# Side-chain replacements in a minibinder against a Morganella OmpA family protein

The target is an OmpA family protein from Morganella.

Target sequence: MIKLIPCSLLPVTLLALSGCGNTNNAWCPPEKNVTPEPVKLETLTLSADALFQFDQFTLSGLLPEDKARLDNFTRKVKENTAHIDSLTVVGHTDRLGPDEYNYTLGLKRAGTVKELLEGNEVTVPVKIQSMGKHQPVTTHCEGKGALLKMCLQPDRRVEITVNYK

Starting binder sequence: SSYDLKFTLKEKRAKARAYSQRVAKEKGLTPIPDPDASAPSRLYKDKDGNTVRLTLAATLDDKGDVGFEDVLKIIKPN

Modelled complex:
């Protein structure tokens, strides 16, 4: 139960008991006066087209720009290991093709990216998810064939999110 | 085999989807029409008036077991 009590005139001692674990809409910031959290890393998004061959989940290559982005991200993770609970790697596909196929491809691609992270000496736990085709970032992609496939390219991605302690 | 994997995911997804619909109702999420005809999953209004999407994510745990869980994402704040 989350009630941010804007009356900082100390509502009863209840604030510390429940609100901080579940709903951010009613956050209670001052209950402990803990040190502010250090730098929060943004989600890293990697294009699936840049990492994999069509319909594949084996790494086809890593362009220097993408390698630099990954190396920078993992360096920051390693510098902040004490504050990080885990990483979540989420595979996403475009809307083309069968639903179960897209879920499976997303899981396998997320697994390959997890291996990349572990090969870059990331030691925090890494969780794998796939959203299949169900969390697009594109809108208004219409038509057929190659033009449609190009329009949907931003949906073909792997996202790496940091879960803080 | 690939047949067995595909069948397993389909069964688990169907059970998770039915459970998600009940949880959405318990959380007070009101279904709304999705203006994007290509949208892959159901849109709702939450109790605060936000537009949210409830999506099933496939998960893989450390034992290699595949599961599904609900992910609630705010699409448009109130």
């Amino acid at each position: 139960m989350i009630k941010l009590i804007p009356c900082s005139l100390l509502p009863v001692t209840l604030l510390a008991l429940s609100g901080c674990g579940n709903t951010n809409n009613a956050w209670c910031p001052p209950e402990k006066n803990v040190t502010p959290e250090p730098v929060k890393l943004e989600t890293l998004t990697l294009s699936a087209d840049a990492l994999f061959q069509f319909d594949q989940f084996t790494l086809s290559g890593l362009l220097p720009e993408d390698k630099a982005r990954l190396d920078n991200f993992t360096r920051k993770v390693k510098e902040n290991t004490a504050h990080i609970d885990s990483l979540t790697v989420v595979g996403h596909t475009d809307r083309l093709g069968p639903d179960e196929y897209n879920y499976t491809l997303g899981l396998k691609r997320a697994g390959t990216v997890k291996e990349l992270l572990e090969g870059n000496e990331v030691t925090v736990p890494v969780k794998i998810q796939s959203m299949g085709k169900h969390q697009p970032v594109t809108t208004h992609c219409e038509g057929k064939g190659a033009l449609l496939k190009m329009c949907l390219q931003p949906d073909r991605r792997v996202e790496i999110t940091v879960n803080y302690k | 085999s690939s047949y067995d994997l595909k069948f397993t995911l389909k069964e688990k997804r169907a059970k998770a989807r039915a459970y998600s619909q009940r949880v959405a109702k318990e959380k007070g999420l009101t279904p709304i029409p999705d203006p994007d005809a290509s949208a892959p999953s159901r849109l709702y209004k939450d109790k605060d008036g936000n537009t949210v999407r409830l999506t099933l994510a496939a998960t893989l745990d450390d034992k290699g077991d595949v599961g599904f869980e609900d992910v609630l994402k705010i699409i448009k704040p109130n």

All structures and binding effects here are model predictions, and experiments might show otherwise.

## The binder's first helix and strands

Trial 1 replaces Lys10 with Arg in the binder's first helix, and predicted binding stays put. Lysine rests against target Glu100, whereas arginine only grazes it despite having the same charge. The starting design remains the reference, the best design so far and the basis for the next trial.

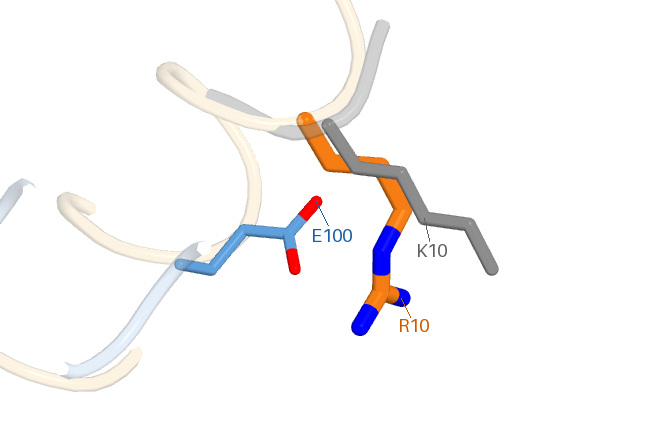
Lys10 to Arg beside target Glu100, with the old side chain gray, the new one orange and the target's residues blue. Dashes in these pictures mark polar contacts in a single prediction; only those that persist from model to model count as bonds in the text.

Trial 2 combines Glu69 to Ser and Val71 to Ala in the binder's third strand, and looks like a large step backward in the model. Glu69 hydrogen-bonds to target Gln129 and Val71 lies against target Met131, but the variant cannot be placed reliably on the target. Either shortened side chain could be responsible.

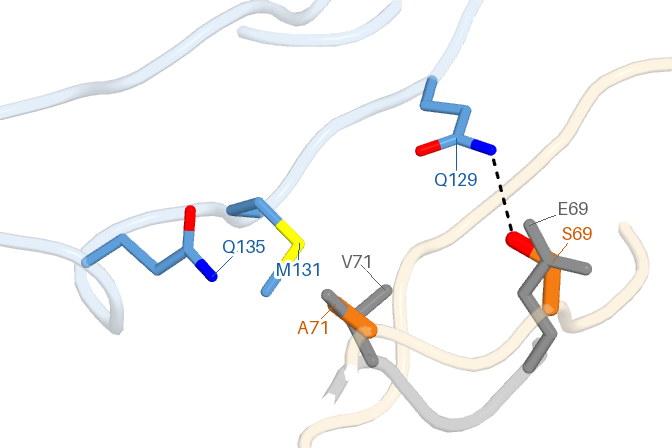
Glu69 to Ser and Val71 to Ala, with target Gln129, Met131 and Gln135.

Trial 3 makes Asp48 to Phe and Arg53 to His, and the variant is predicted to associate about as readily as the reference. Binder loop position 48 has no lasting target contact with either side chain, and strand position 53 only brushes target His134. Binder Thr59 gains contact with target Gln129, to no evident benefit.

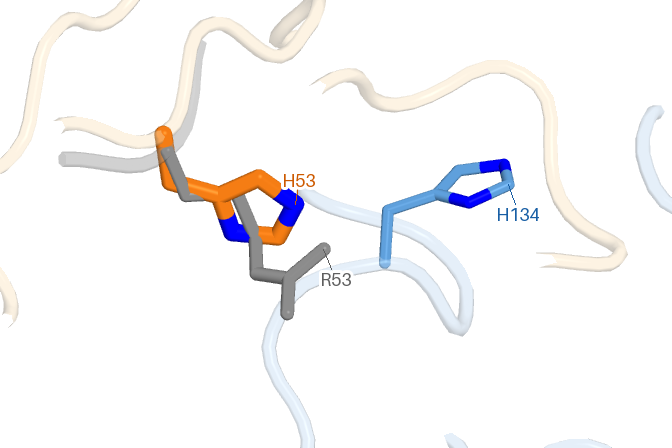
Arg53 to His beside target His134.

In trial 4, with Arg53 to Lys and Ala57 to Val in the second strand, computed binding stays level. Lys53 drifts clear of target His134, while valine adds target Gln129 to alanine's contact with Met131. Binder Glu69 and Val71 lose their contacts with those same residues, so gains and losses may cancel.

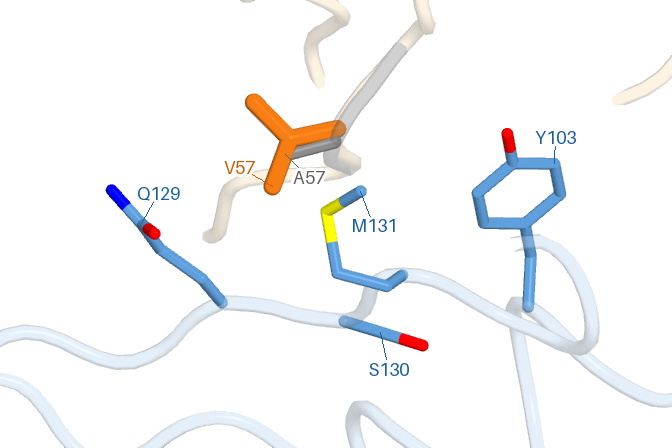
Ala57 to Val among target Tyr103, Gln129, Ser130 and Met131.

## Around target Asp99, Glu100 and Tyr103

Predicted binding after trial 5, Arg13 to Asn with Thr59 to Asn, is about the same. In the binder's helix, Arg13 forms a salt bridge with target Asp99 and leans on Tyr103, whereas asparagine offers just a hydrogen bond to Asp99. Strand position 59 remains marginal. The salt bridge appears dispensable.

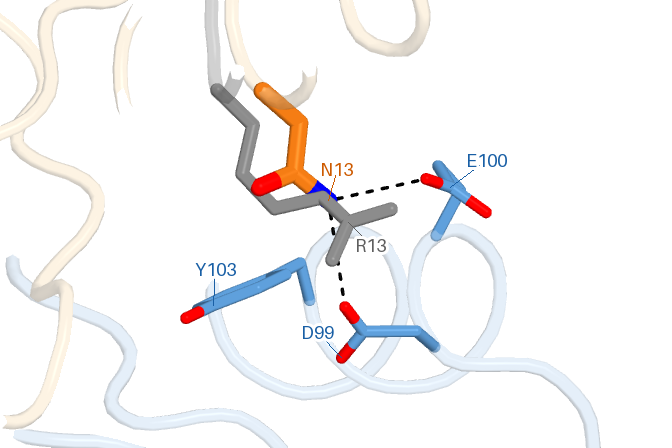
Arg13 to Asn near target Asp99, Glu100 and Tyr103.

Carrying Arg13 to Tyr and Thr59 to Ile, the binder in trial 6 is expected to attach more firmly. Tyrosine hydrogen-bonds to target Asp99 and lies against both Asp99 and Tyr103. Isoleucine settles onto target Gln129, which threonine only skims, while binder Glu69 and Val71 lose their contacts. Added nonpolar packing may explain the gain, though neither replacement is isolated. Both enter the reference.

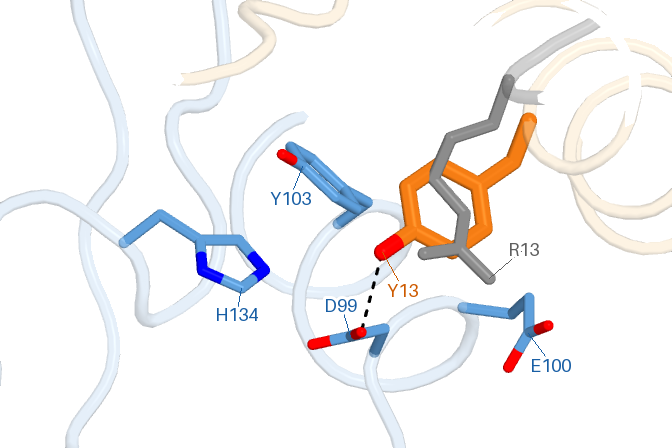
Arg13 to Tyr with target Asp99, Glu100, Tyr103 and His134.

Trial 7 pairs Pro40 to Gln with Leu60 to Phe, and predicted binding goes down sharply. In the reference, the binder's Pro40 loop meets target Lys133, His134 and Pro136, with a backbone hydrogen bond to His134. Leu60 packs against target Ile128 and pairs with its backbone. The variant has no dependable placement, so the loop change and the bulkier strand residue both remain suspect.

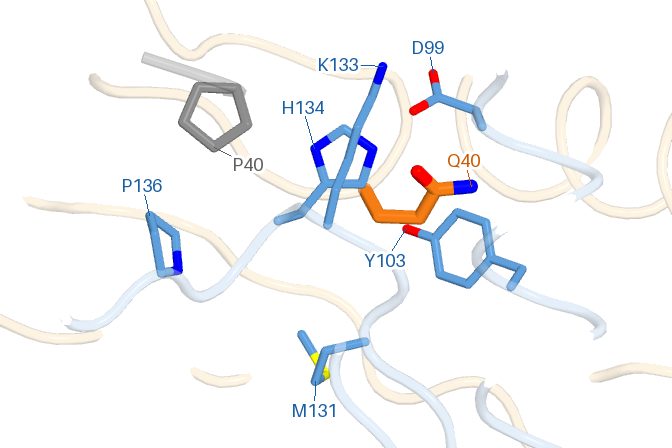
Pro40 to Gln, laid onto the earlier design's pose, with target Asp99, Tyr103, Met131, Lys133, His134 and Pro136.

Trial 8, Leu9 to Glu with Ala58 to Trp, looks like a setback in the prediction. Helix residue Leu9 covers target Thr104 and Leu107, whereas glutamate only approaches the like-charged Glu100. Tryptophan keeps alanine's Tyr103 contact and backbone bond to target Ser130, but trades Leu107 for Glu100. The binder shifts, and Leu60 loses its backbone bond to target Ile128. Charge on a nonpolar patch, crowding at position 58, or both may be the cause.

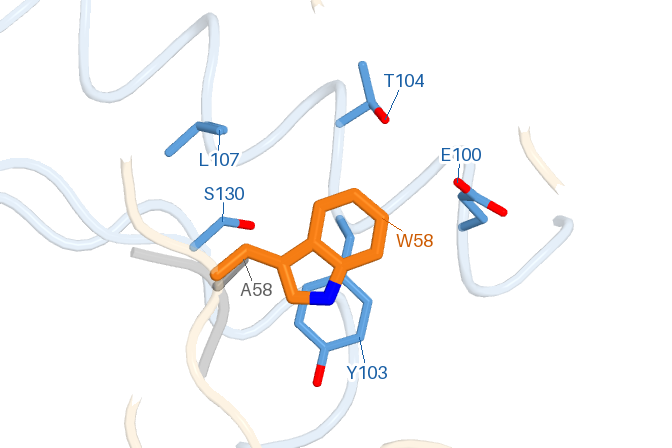
Ala58 to Trp among target Glu100, Tyr103, Thr104, Leu107 and Ser130.

Trial 9 joins Lys10 to Arg with Lys73 to Arg, and modelled association is about as favorable as for the reference. This time Arg10 adds a salt bridge to its contact with target Glu100, and third-strand Arg73 lies against target Gln135, which lysine hardly reaches. These contacts may earn little because water competes for polar groups.

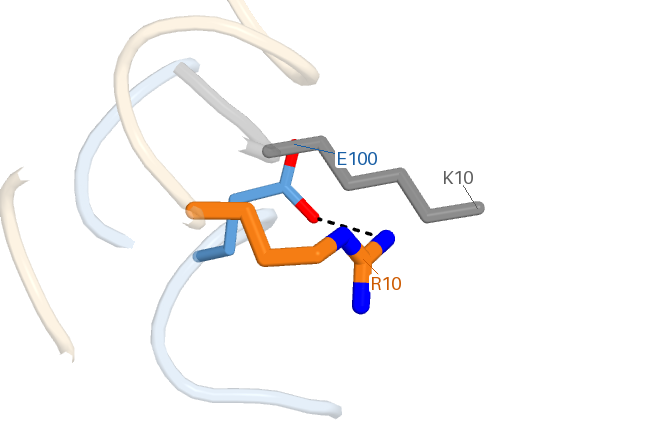
Lys10 to Arg beside target Glu100.

With Tyr13 to His in place in trial 10, predicted binding holds steady. Histidine keeps the contact with target Tyr103 and moves the hydrogen bond from Asp99 to Glu100. A smaller polar ring seems adequate in this pose.

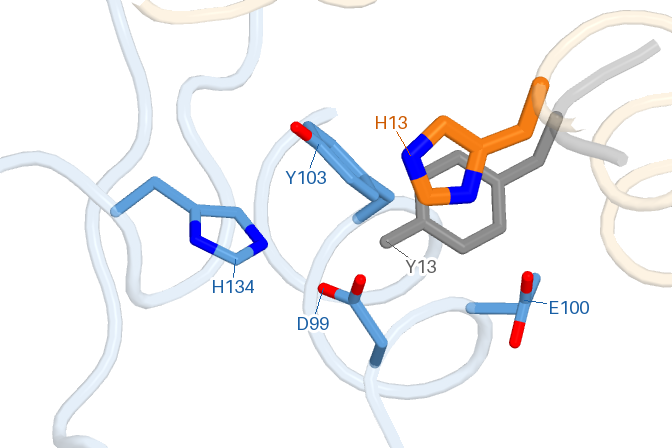
Tyr13 to His with target Asp99, Glu100, Tyr103 and His134.

Computed binding after Phe68 to Tyr, in trial 11, is essentially the same. Either ring on the third strand rests on target Tyr103, and the added hydroxyl finds no target partner. Elsewhere, binder Leu5 reaches target Lys108 and Thr55 reaches Met131, while Val66 leaves Leu107.

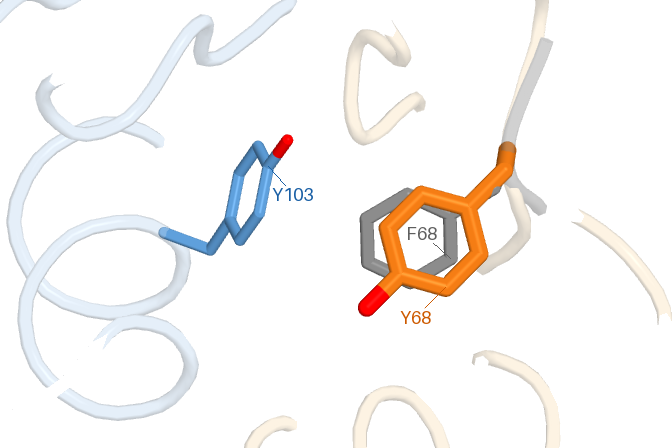
Phe68 to Tyr beside target Tyr103.

Carrying Pro40 to Phe alone, the binder in trial 12 is predicted to hold more firmly. The loop residue leaves the target's His134 region and lies across Asp99, Glu100 and Tyr103. Binder Ser38 gains a hydrogen bond to target Asp99, and Tyr13 moves its hydrogen bonding to target Thr104. The broad ring plausibly covers this end of the target helix well, although the rearranged neighbors may contribute. Phe40 joins the reference.

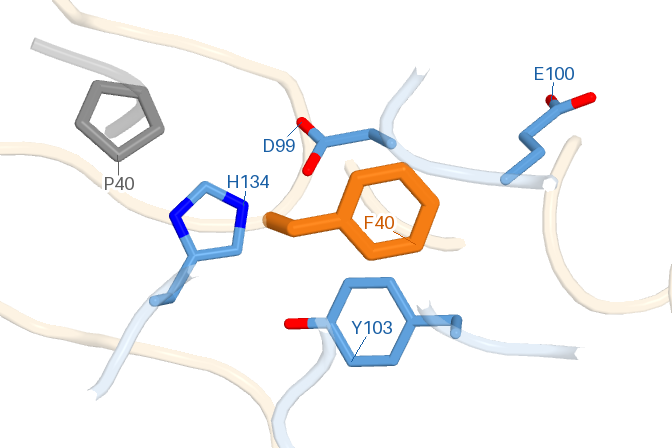
Pro40 to Phe, with the old binder laid onto the new pose, beside target Asp99, Glu100, Tyr103 and His134.

Trial 13 combines Tyr13 to His with Leu56 to Met, and predicted binding goes down. Histidine retains contact with target Glu100 but lacks tyrosine's Tyr103 contact and hydrogen bonds to Thr104. Strand position 56 keeps its backbone bond to target Tyr103. Histidine is tolerated in trial 10, so either the new pose asks more of position 13 or methionine carries a cost.

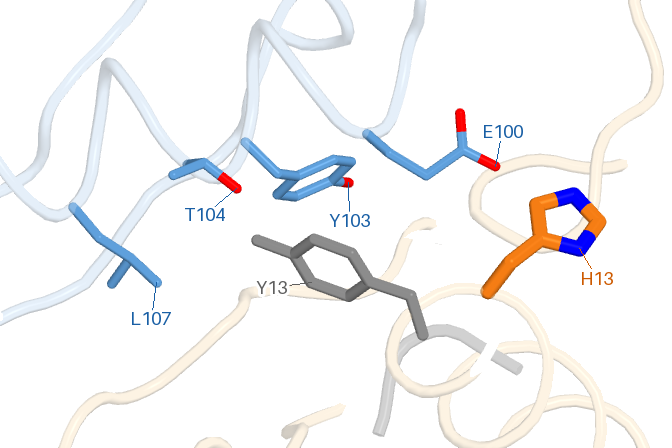
Tyr13 to His with target Glu100, Tyr103, Thr104 and Leu107.

## Along target Gln129 and Met131

Trial 14, Glu69 to Asp, looks like a large step backward in the model. Glutamate now only brushes target Gln129, and the shorter aspartate makes no consistent contact. Binder Leu9 and Tyr13 lose contacts with target Thr104 and Tyr103, while Ser1 gains a hydrogen bond to target Glu115. The local contacts do not explain so large a loss.

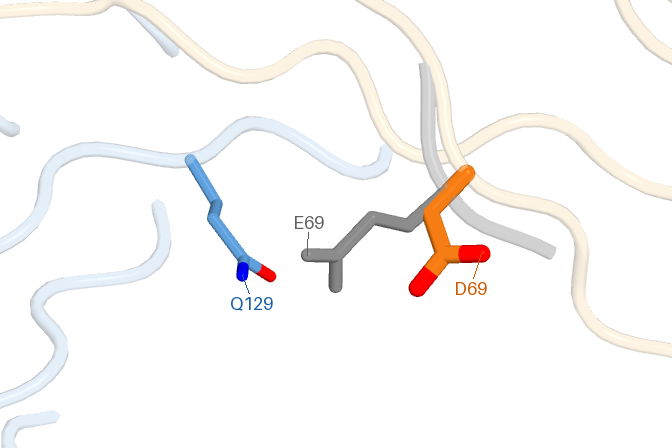
Glu69 to Asp beside target Gln129.

Trial 15 makes Ala57 to Leu, and the variant is predicted to associate less readily. Leucine presses on target Gln129 and Met131, which alanine now scarcely reaches, but binder Leu9 and Tyr13 again lose contacts along the target helix. Since valine is tolerated in trial 4, the longer side chain may be what disturbs the fit.

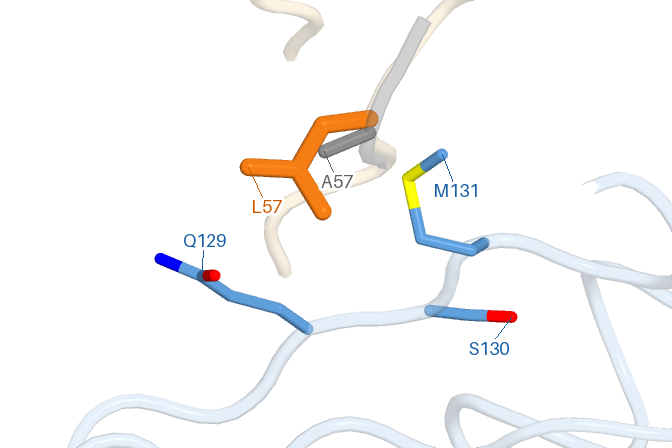
Ala57 to Leu with target Gln129, Ser130 and Met131.

With Ile59 to Val and Glu69 to Pro in place in trial 16, computed binding falls steeply. Valine preserves isoleucine's contact with target Gln129, while proline loses glutamate's faint one. Proline lacks a backbone NH and often disrupts strands. The pair is not separated, but every variant lacking Glu69 fares far worse, which points toward that position.

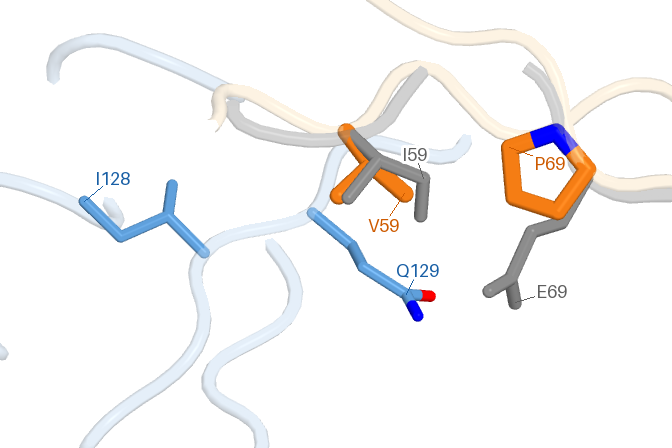
Ile59 to Val and Glu69 to Pro beside target Ile128 and Gln129.

Predicted binding after trial 17, Lys12 to Leu with Val71 to Ile, is stronger. In the binder's helix, leucine lies against target Glu100, where lysine has no regular contact. Val71 rests on target Met131 again in the reference, and isoleucine keeps that contact. Binder Ser1, Leu5 and Leu9 gain contacts along the target helix, while Tyr13 loses its Tyr103 and Thr104 interactions. Extra nonpolar coverage is a plausible cause, though credit cannot be divided. Both replacements are kept.

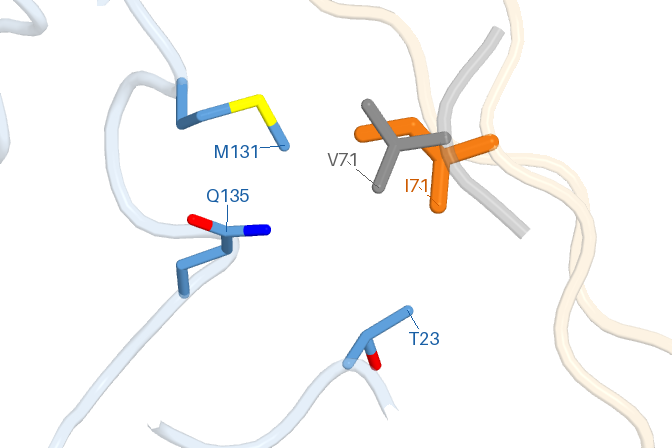
Val71 to Ile with target Thr23, Met131 and Gln135.

## The resulting interface

The best design carries Lys12 to Leu, Arg13 to Tyr, Pro40 to Phe, Thr59 to Ile and Val71 to Ile. It is predicted to bind far better than the starting design, with a confidently modelled interface.

Final binder sequence: SSYDLKFTLKELYAKARAYSQRVAKEKGLTPIPDPDASAFSRLYKDKDGNTVRLTLAAILDDKGDVGFEDILKIIKPN

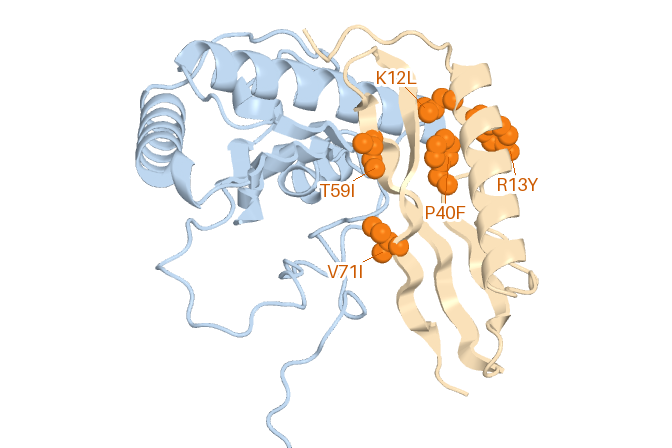
The whole final complex, with the target pale blue, the binder pale orange and side chains that differ from the start as orange spheres.

## What the target asks of a binder

The predictions favor a binder that pairs with the target's strand and covers the adjacent helix. Binder Ala58 and Leu60 make backbone hydrogen bonds to target Ser130 and Ile128, and the Leu56 backbone bonds to target Tyr103. Small side chains appear to suit binder positions 57 and 58, with branched nonpolar ones at 59 and 71 against target Gln129 and Met131.

On the target helix, the predictions favor an aromatic ring at binder position 40, over Asp99, Glu100 and Tyr103; this is the only gain traced to a single replacement. Binder leucines 5, 9 and 12 cover target Glu100, Thr104 and Lys108, and Tyr3 extends the coverage to Glu115. Binder Ser1 and Ser38 add hydrogen bonds to target Glu115 and Asp99. Tyr13 is retained, though its contacts vary.

The predictions argue against replacing binder Glu69 or placing leucine at 57. Trp58, Glu9, Gln40, Phe60, Met56 and Ala71 also warrant caution in the binder, although each is tested only alongside another replacement. Adding a salt bridge to target Glu100 brings no predicted gain, so even this acidic patch seems better served by close nonpolar packing.